# A nanobody against a BrnT family toxin

Target sequence: MKIEFDEEKRQRTLADRGLDFADATLVFDGPKFTVLDDREDYGEERFLTLGYLGDRLVAIIWTPRGAARRVISMRKCIDRERRKFRRFVGRSG

Starting nanobody (VHH): ELQLVESGGGLVQAGGSLTVSCAASGFSVRGAVMGWSRQAPGKERELVAAIQRFDKTYYADTVKGRFTISRDNAKNTLYLQMNSLKPEDTAMYYCAAIIWETAGGRNYTNIYWGQGTQVTVSG

Structure prediction before any mutation:
Amino acid sequence: MKIEFDEEKRQRTLADRGLDFADATLVFDGPKFTVLDDREDYGEERFLTLGYLGDRLVAIIWTPRGAARRVISMRKCIDRERRKFRRFVGRSG
Amino acid sequence: ELQLVESGGGLVQAGGSLTVSCAASGFSVRGAVMGWSRQAPGKERELVAAIQRFDKTYYADTVKGRFTISRDNAKNTLYLQMNSLKPEDTAMYYCAAIIWETAGGRNYTNIYWGQGTQVTVSG
């Protein structure tokens, strides 16, 4: 999977959140679920992918760029999101 | 108002077939992650099948080749076609959706559930 991103935003997100956009490939190549954002239209489709980076559930916002995915943001999921997601997949705790 | 309403459950003989449906309102099934989970008495809920736009369908190993998840975007409805049913498929079947929500300029995910439809396989 090819990944694109704004290098300055990558560095800020790494510094502020400890998450590296380059690690999005680990999330995309692993177990995940992807939701379309059809609530807004900015001339391109936006997607949110829920998946794991190590033991942490993360959310990645991205948009297609041909065969690549442009990563727009990456964040840790909050506790409420993690608990609901675990219930959806059928895992305890 | 988001709603998920399952229907189509019932009693079926082992080896038989059944389709359960989930009518969605308040969002489009096209953009959501949709799934079917089941819970048998005394057991934990398990994800049986899911469907998503880019990442194909998912099936639990116990149902692969027997169950087919699909959706009809025009009717805004999710389906689970269950073939070659076994007594161990007996469970309450729940429809679920993962929805992308925005509040206060920030995004969050939320997961909505239907009330379930009972499938009983006798045999």

The site on this BrnT family toxin spanned a set of strands and the helices beside them. The strands presented hydrophobic side chains, including F33, V35, F47, L48 and L50, while the helices contributed E81, K84, F85 and F88. A charged loop carrying D37, D38 and R39 bordered the strands.

All structures and outcomes here were computed rather than measured, and real binding may differ. Residues are numbered sequentially along each chain, without an antibody numbering scheme. Each trial was made on, and compared with, the best design so far.

## The CDR loops along the strands

Trial 1 combined S28D+W100S. In CDR1, S28 only grazed target D38, whereas W100 in CDR3 lay against target V35, D37, R46, F47, L48 and I61 and hydrogen-bonded through its backbone to R39. The pair was predicted to diminish binding greatly. No reliable pose emerged, so new contacts could not be read. Serine probably left a broad nonpolar patch uncovered, though placing an aspartate near target D38 may also have cost something.

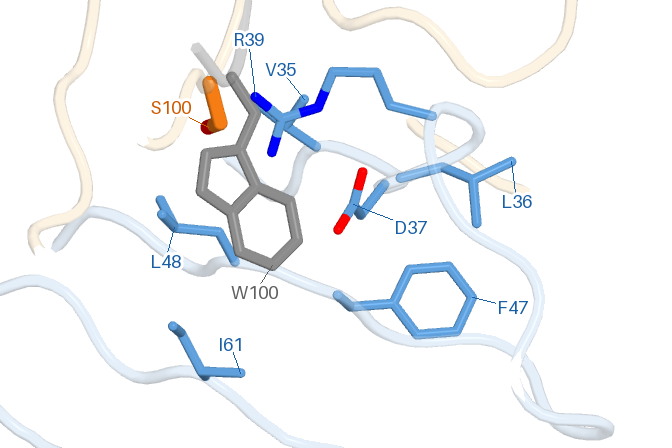
W100S is laid onto the earlier pose, with the old side chain gray, the new one orange and target residues, including V35, L48 and I61, blue. Only one of the repeated predictions is pictured each time, with dashes for its possible hydrogen bonds; the text follows the consensus of the predictions, so the two can differ.

Trial 2 made Q52V in CDR2, where the glutamine rested on target F33 and hydrogen-bonded to the backbone of T34. The calculation strongly disfavored it and could not place the nanobody with confidence. Valine is shorter and has no polar side-chain group, so the loss of reach and of that bond was a plausible cause.

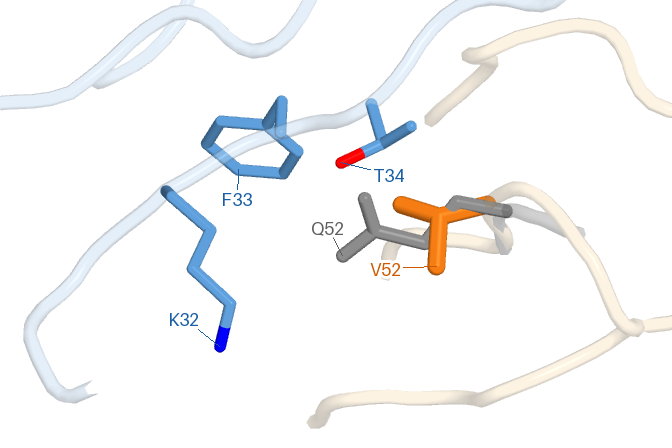
Q52V is overlaid on the earlier pose beside target K32, F33 and T34.

Trial 3 introduced W100Y+T102M, changing the tryptophan that lay across the strands and a CDR3 threonine that hydrogen-bonded to target R39. Predicted binding diminished, and the pose was uncertain. Tyrosine brings a hydroxyl to a largely nonpolar patch, and methionine lacks the hydroxyl of threonine. Either could have been responsible.

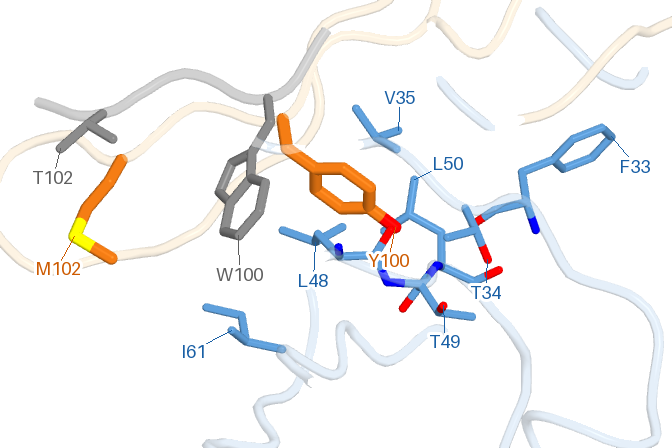
W100Y+T102M is laid onto the earlier pose, with target V35, L48, L50 and I61 among the residues drawn.

Trial 4 paired two CDR1 substitutions, S28N+A32I. The original residues made only glancing contact, S28 with target D38 and A32 with target V35. This variant was disfavored by the calculation and yielded no dependable pose. Such sparse contacts did not explain the result, although a branched isoleucine might have disturbed the loop.

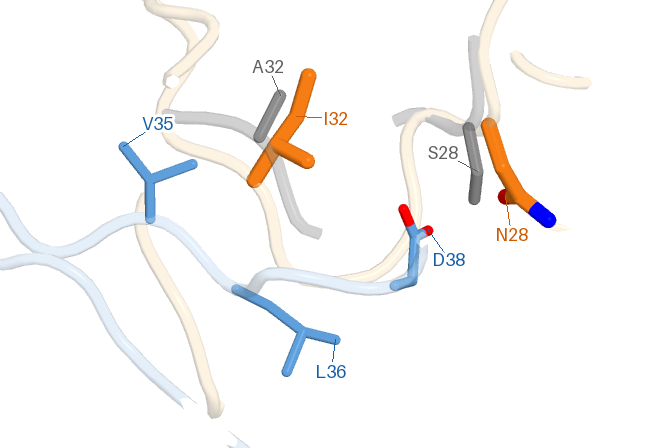
S28N+A32I is superimposed on the earlier pose near target V35, L36 and D38.

Trial 5 tested V33T at a CDR1 position nestled among target F33, T34, V35 and F88. The substitution was predicted to diminish binding, and the complex could not be modelled confidently. Threonine has nearly the shape of valine, which suggested that a hydroxyl was unwelcome in this hydrophobic cluster.

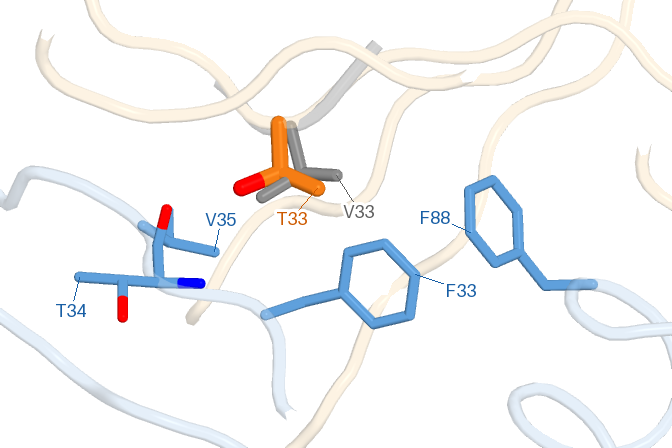
V33T is laid onto the earlier pose among target F33, T34, V35 and F88.

Trial 6 applied A32S+G35L to residues that lightly brushed target V35 and F88, respectively. The calculation disfavored the pair by a wide margin and gave no trustworthy pose. Leucine may have needed room that glycine had left for target F88, but its effect was not separated from that of the serine. The starting nanobody remained the best design so far.

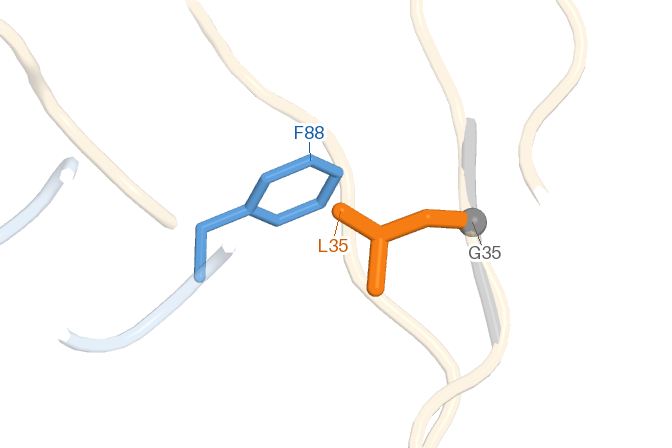
G35L is overlaid on the earlier pose next to target F88.

## CDR1 and CDR2 at the strand edge

Trial 7 made A32K+R53L. Binder A32 had minimal contact with target V35, and R53 in CDR2 leaned on target F47. Together the substitutions were predicted to boost binding, and both were carried forward. The new binder K32 formed a salt bridge with target D38, while L53 touched target T34 as well as F47. Elsewhere, binder V33, I98 and W100 lost contact with target T34, V35 and D37, respectively. The charge pair and the nonpolar packing may both have helped, but neither was tested alone.

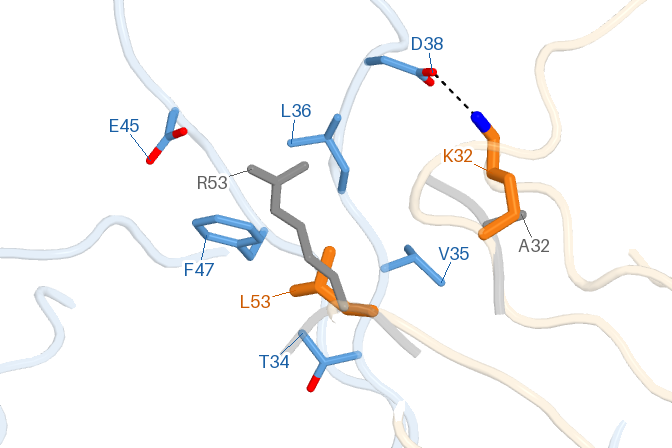
A32K+R53L is shown with target T34, D38, E45 and F47.

Trial 8 tried Q52N+L53S. Q52 still touched target F33 and bonded to the T34 backbone, and L53 lay against target T34 and F47. The calculation disfavored the combination. N52 kept the hydrogen bond but rested on target T34 in place of F33. S53 bonded to the target T34 backbone through both its own backbone and its hydroxyl, and touched V35 and F47. Binder F54 also gained contact with target T34 and W62. Added contacts thus did not ensure a better prediction, perhaps because the shorter asparagine no longer reached target F33.

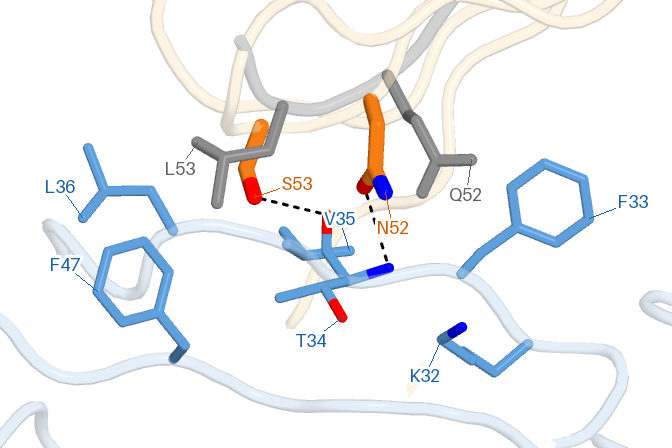
Q52N+L53S appears beside target F33, T34, V35 and F47.

Trial 9 made L53A alone, trimming the leucine that touched target T34 and F47. It was favored by the calculation and became part of the best design so far. A53 kept both contacts, added target V35 and formed a backbone-to-backbone hydrogen bond with T34. Binder T102 gained a bond to target R39, and framework R45 was no longer close to target R87 in this model. A small side chain probably let the two backbones meet. Serine had allowed the same bond, which suggested that trial 8 suffered from either Q52N or the serine hydroxyl.

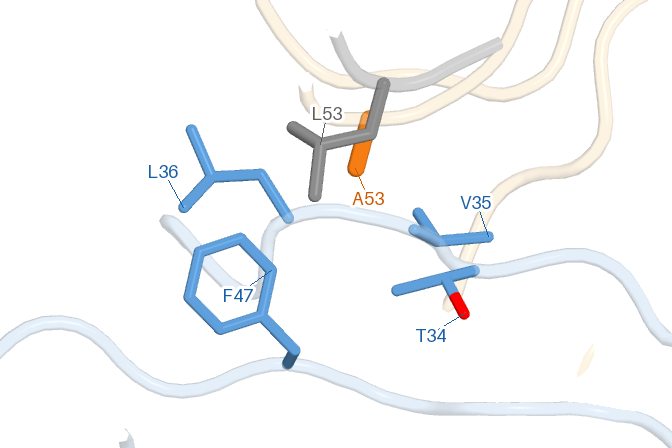
L53A is shown against target T34, V35, L36 and F47.

Trial 10 reversed a CDR2 charge with K56D, at a lysine lying close to the like-charged target K32. Predicted binding was essentially unchanged, and the substitution was not kept. D56 found no stable partner, although binder V33 regained contact with target T34. The two lysines may have been too exposed to solvent for their repulsion to matter.

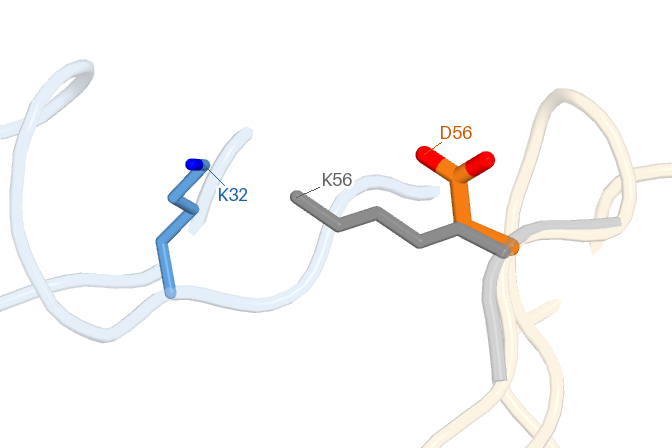
K56D is drawn with target K32.

## The face between strands and helices

Trial 11 introduced A96P+T109R in CDR3. A96 touched target F88, while T109 sat on target L48 and L50 and hydrogen-bonded to E81 through both backbone and side chain. The pair was predicted to diminish binding sharply, leaving no reliable pose. Proline could have distorted the base of the loop, and arginine could have been too large for the threonine's niche; the trial did not distinguish them.

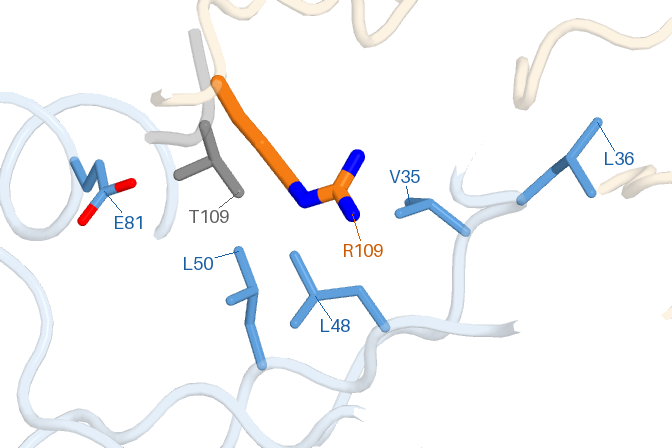
T109R is laid onto the earlier pose near target L48, L50 and E81.

Trial 12 tested N107H, at a CDR3 asparagine then hydrogen-bonded to target R39. The calculation was about neutral, so N107 stayed. H107 bonded through its backbone to target R75, and binder T102 also lost its bond to target R39. These polar contacts seemed to be exchangeable at little cost.

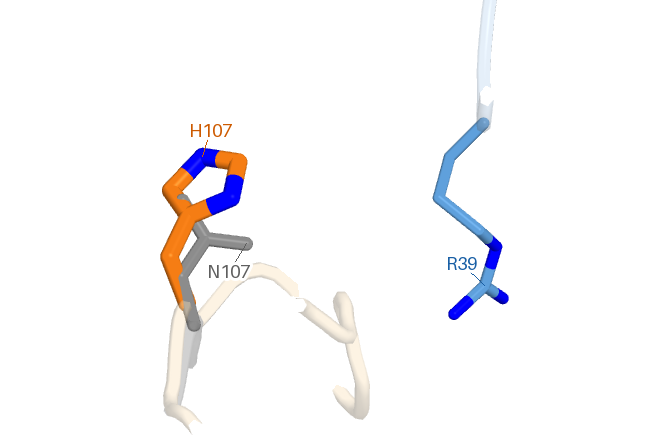
N107H is shown beside target R39.

Trial 13 made W100I, replacing a tryptophan that now rested on target R39, L48 and I61. The substitution was predicted to boost binding greatly and was carried forward. I100 touched target V35, D37, R39 and L48, and nearby binder I98 recovered its contact with target V35. A compact, branched hydrophobe probably fitted the strands better than the broad indole. That reading also suited the more polar serine and tyrosine variants, although each had carried a second substitution.

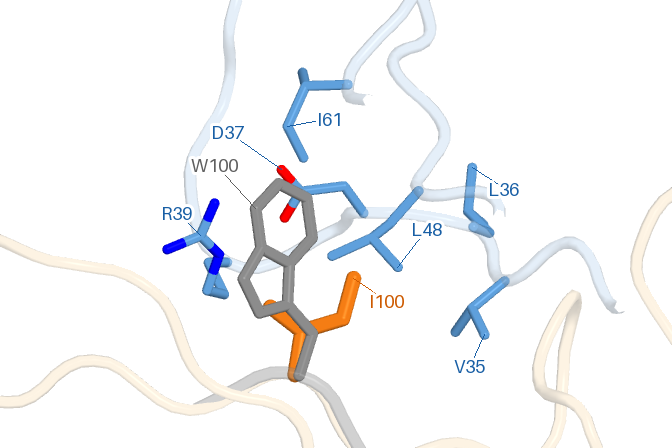
W100I appears among target V35, D37, R39, L48 and I61.

Trial 14 placed V33H where the valine contacted target F33, V35 and F88. It was heavily disfavored by the calculation. H33 kept both phenylalanine contacts and bonded to the backbone of target F88, but lost V35. Binder I98 exchanged target L50 and F85 for F33, binder A50 lost target F33, and binder Y58 reached target G90. The larger, polar ring apparently disrupted the surrounding packing. Together with V33T, this pointed to a need for a small nonpolar side chain.

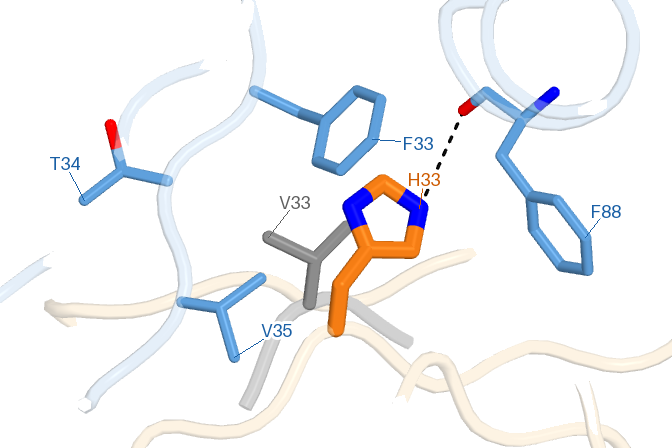
V33H is shown with target F33, T34, V35 and F88.

## The helical flank and the polar rim

Trial 15 used T109V to swap a hydroxyl for a methyl group on the residue that touched target L48 and L50 and bonded to E81. Predicted binding held about level, and T109 was retained. V109 preserved the leucine contacts and the backbone bond and lay against target E81, which binder Y108 no longer touched. The side-chain hydrogen bond therefore appeared dispensable when shape was conserved.

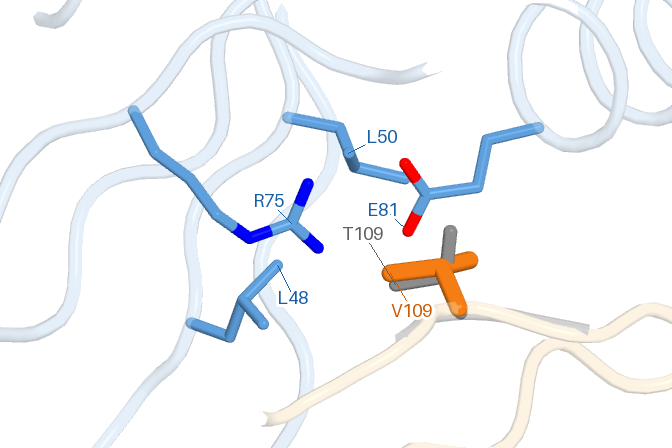
T109V is drawn with target L48, L50, R75 and E81.

Trial 16 made N110S, shortening a CDR3 residue that hydrogen-bonded to target K84. The calculation showed no real preference, and the serine was not adopted. S110 had no persistent target contact, and binder Y108 and W113 lost contact with target E81 and R87, respectively. The bond to a flexible surface lysine probably contributed little.

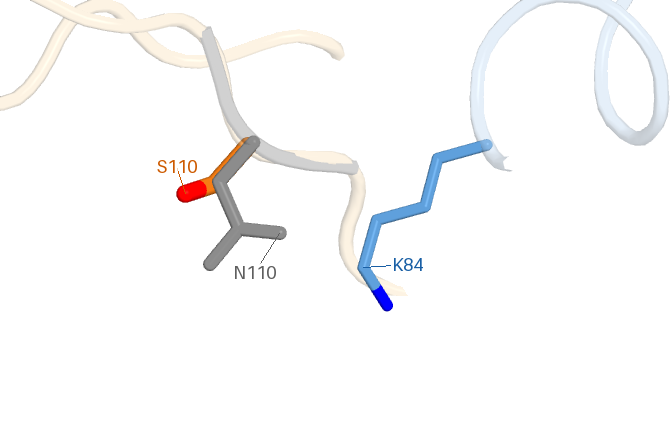
N110S is shown next to target K84.

Trial 17 removed the positive charge near target K32 with K56A. This left predicted binding much as it was, so K56 stayed. A56 made no lasting target contact, and framework W113 lost contact with target R87. As with K56D, the charge at this position seemed unimportant.

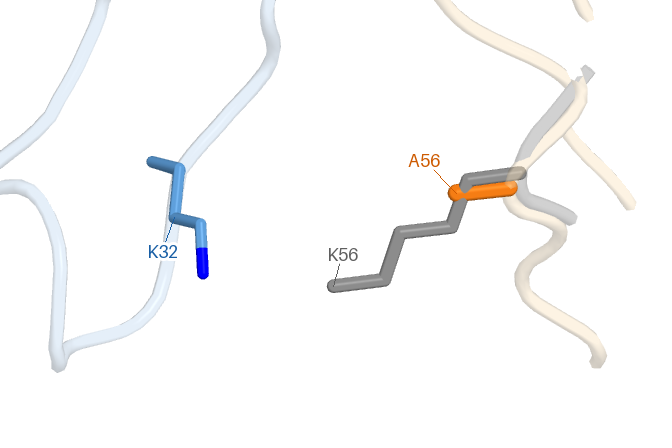
K56A appears beside target K32.

## The whole interface

The best design overall carried A32K+R53A+W100I and was strongly favored by the calculation over the starting nanobody, with a confidently predicted interface.

Final sequence: ELQLVESGGGLVQAGGSLTVSCAASGFSVRGKVMGWSRQAPGKERELVAAIQAFDKTYYADTVKGRFTISRDNAKNTLYLQMNSLKPEDTAMYYCAAIIIETAGGRNYTNIYWGQGTQVTVSG

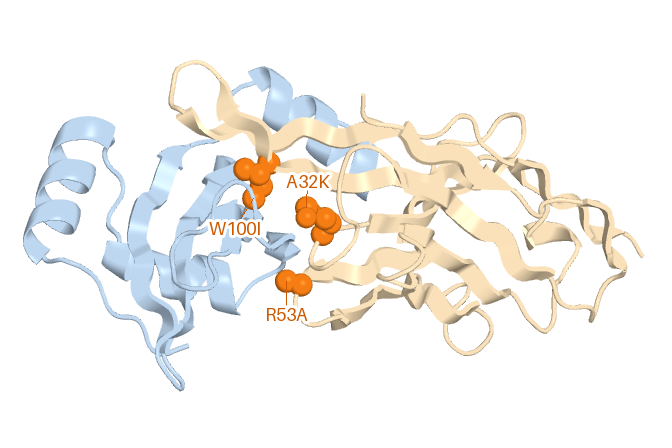
The whole final complex shows the target in pale blue and the nanobody in pale orange, with the side chains of A32K+R53A+W100I as orange spheres.

The predictions favored compact hydrophobic side chains across the target's strands and adjoining helical surface. Binder V33 sat among target F33, V35 and F88, binder I98 reached target V35, L50, F85 and F88, and binder I100 covered target V35 and L48. Binder L47, A96, I111 and W113 completed the packing around target F88, though none was tested alone.

Along the strand edge, the preferred arrangement paired the backbones of binder G31 and A53 with target L36 and T34. It used alanine at binder position 53, glutamine at 52 to reach target F33, and lysine at 32 opposite target D38, although that lysine's contribution was never isolated. Binder position 109 accepted either threonine or valine, and positions 56, 107 and 110 tolerated the substitutions tried without gain.

The predictions argued against polar or larger residues at binder position 33 and against shortening Q52. More tentatively, because the substitutions came in pairs, they also disfavored serine or tyrosine at 100, leucine at 35, proline at 96 and arginine at 109.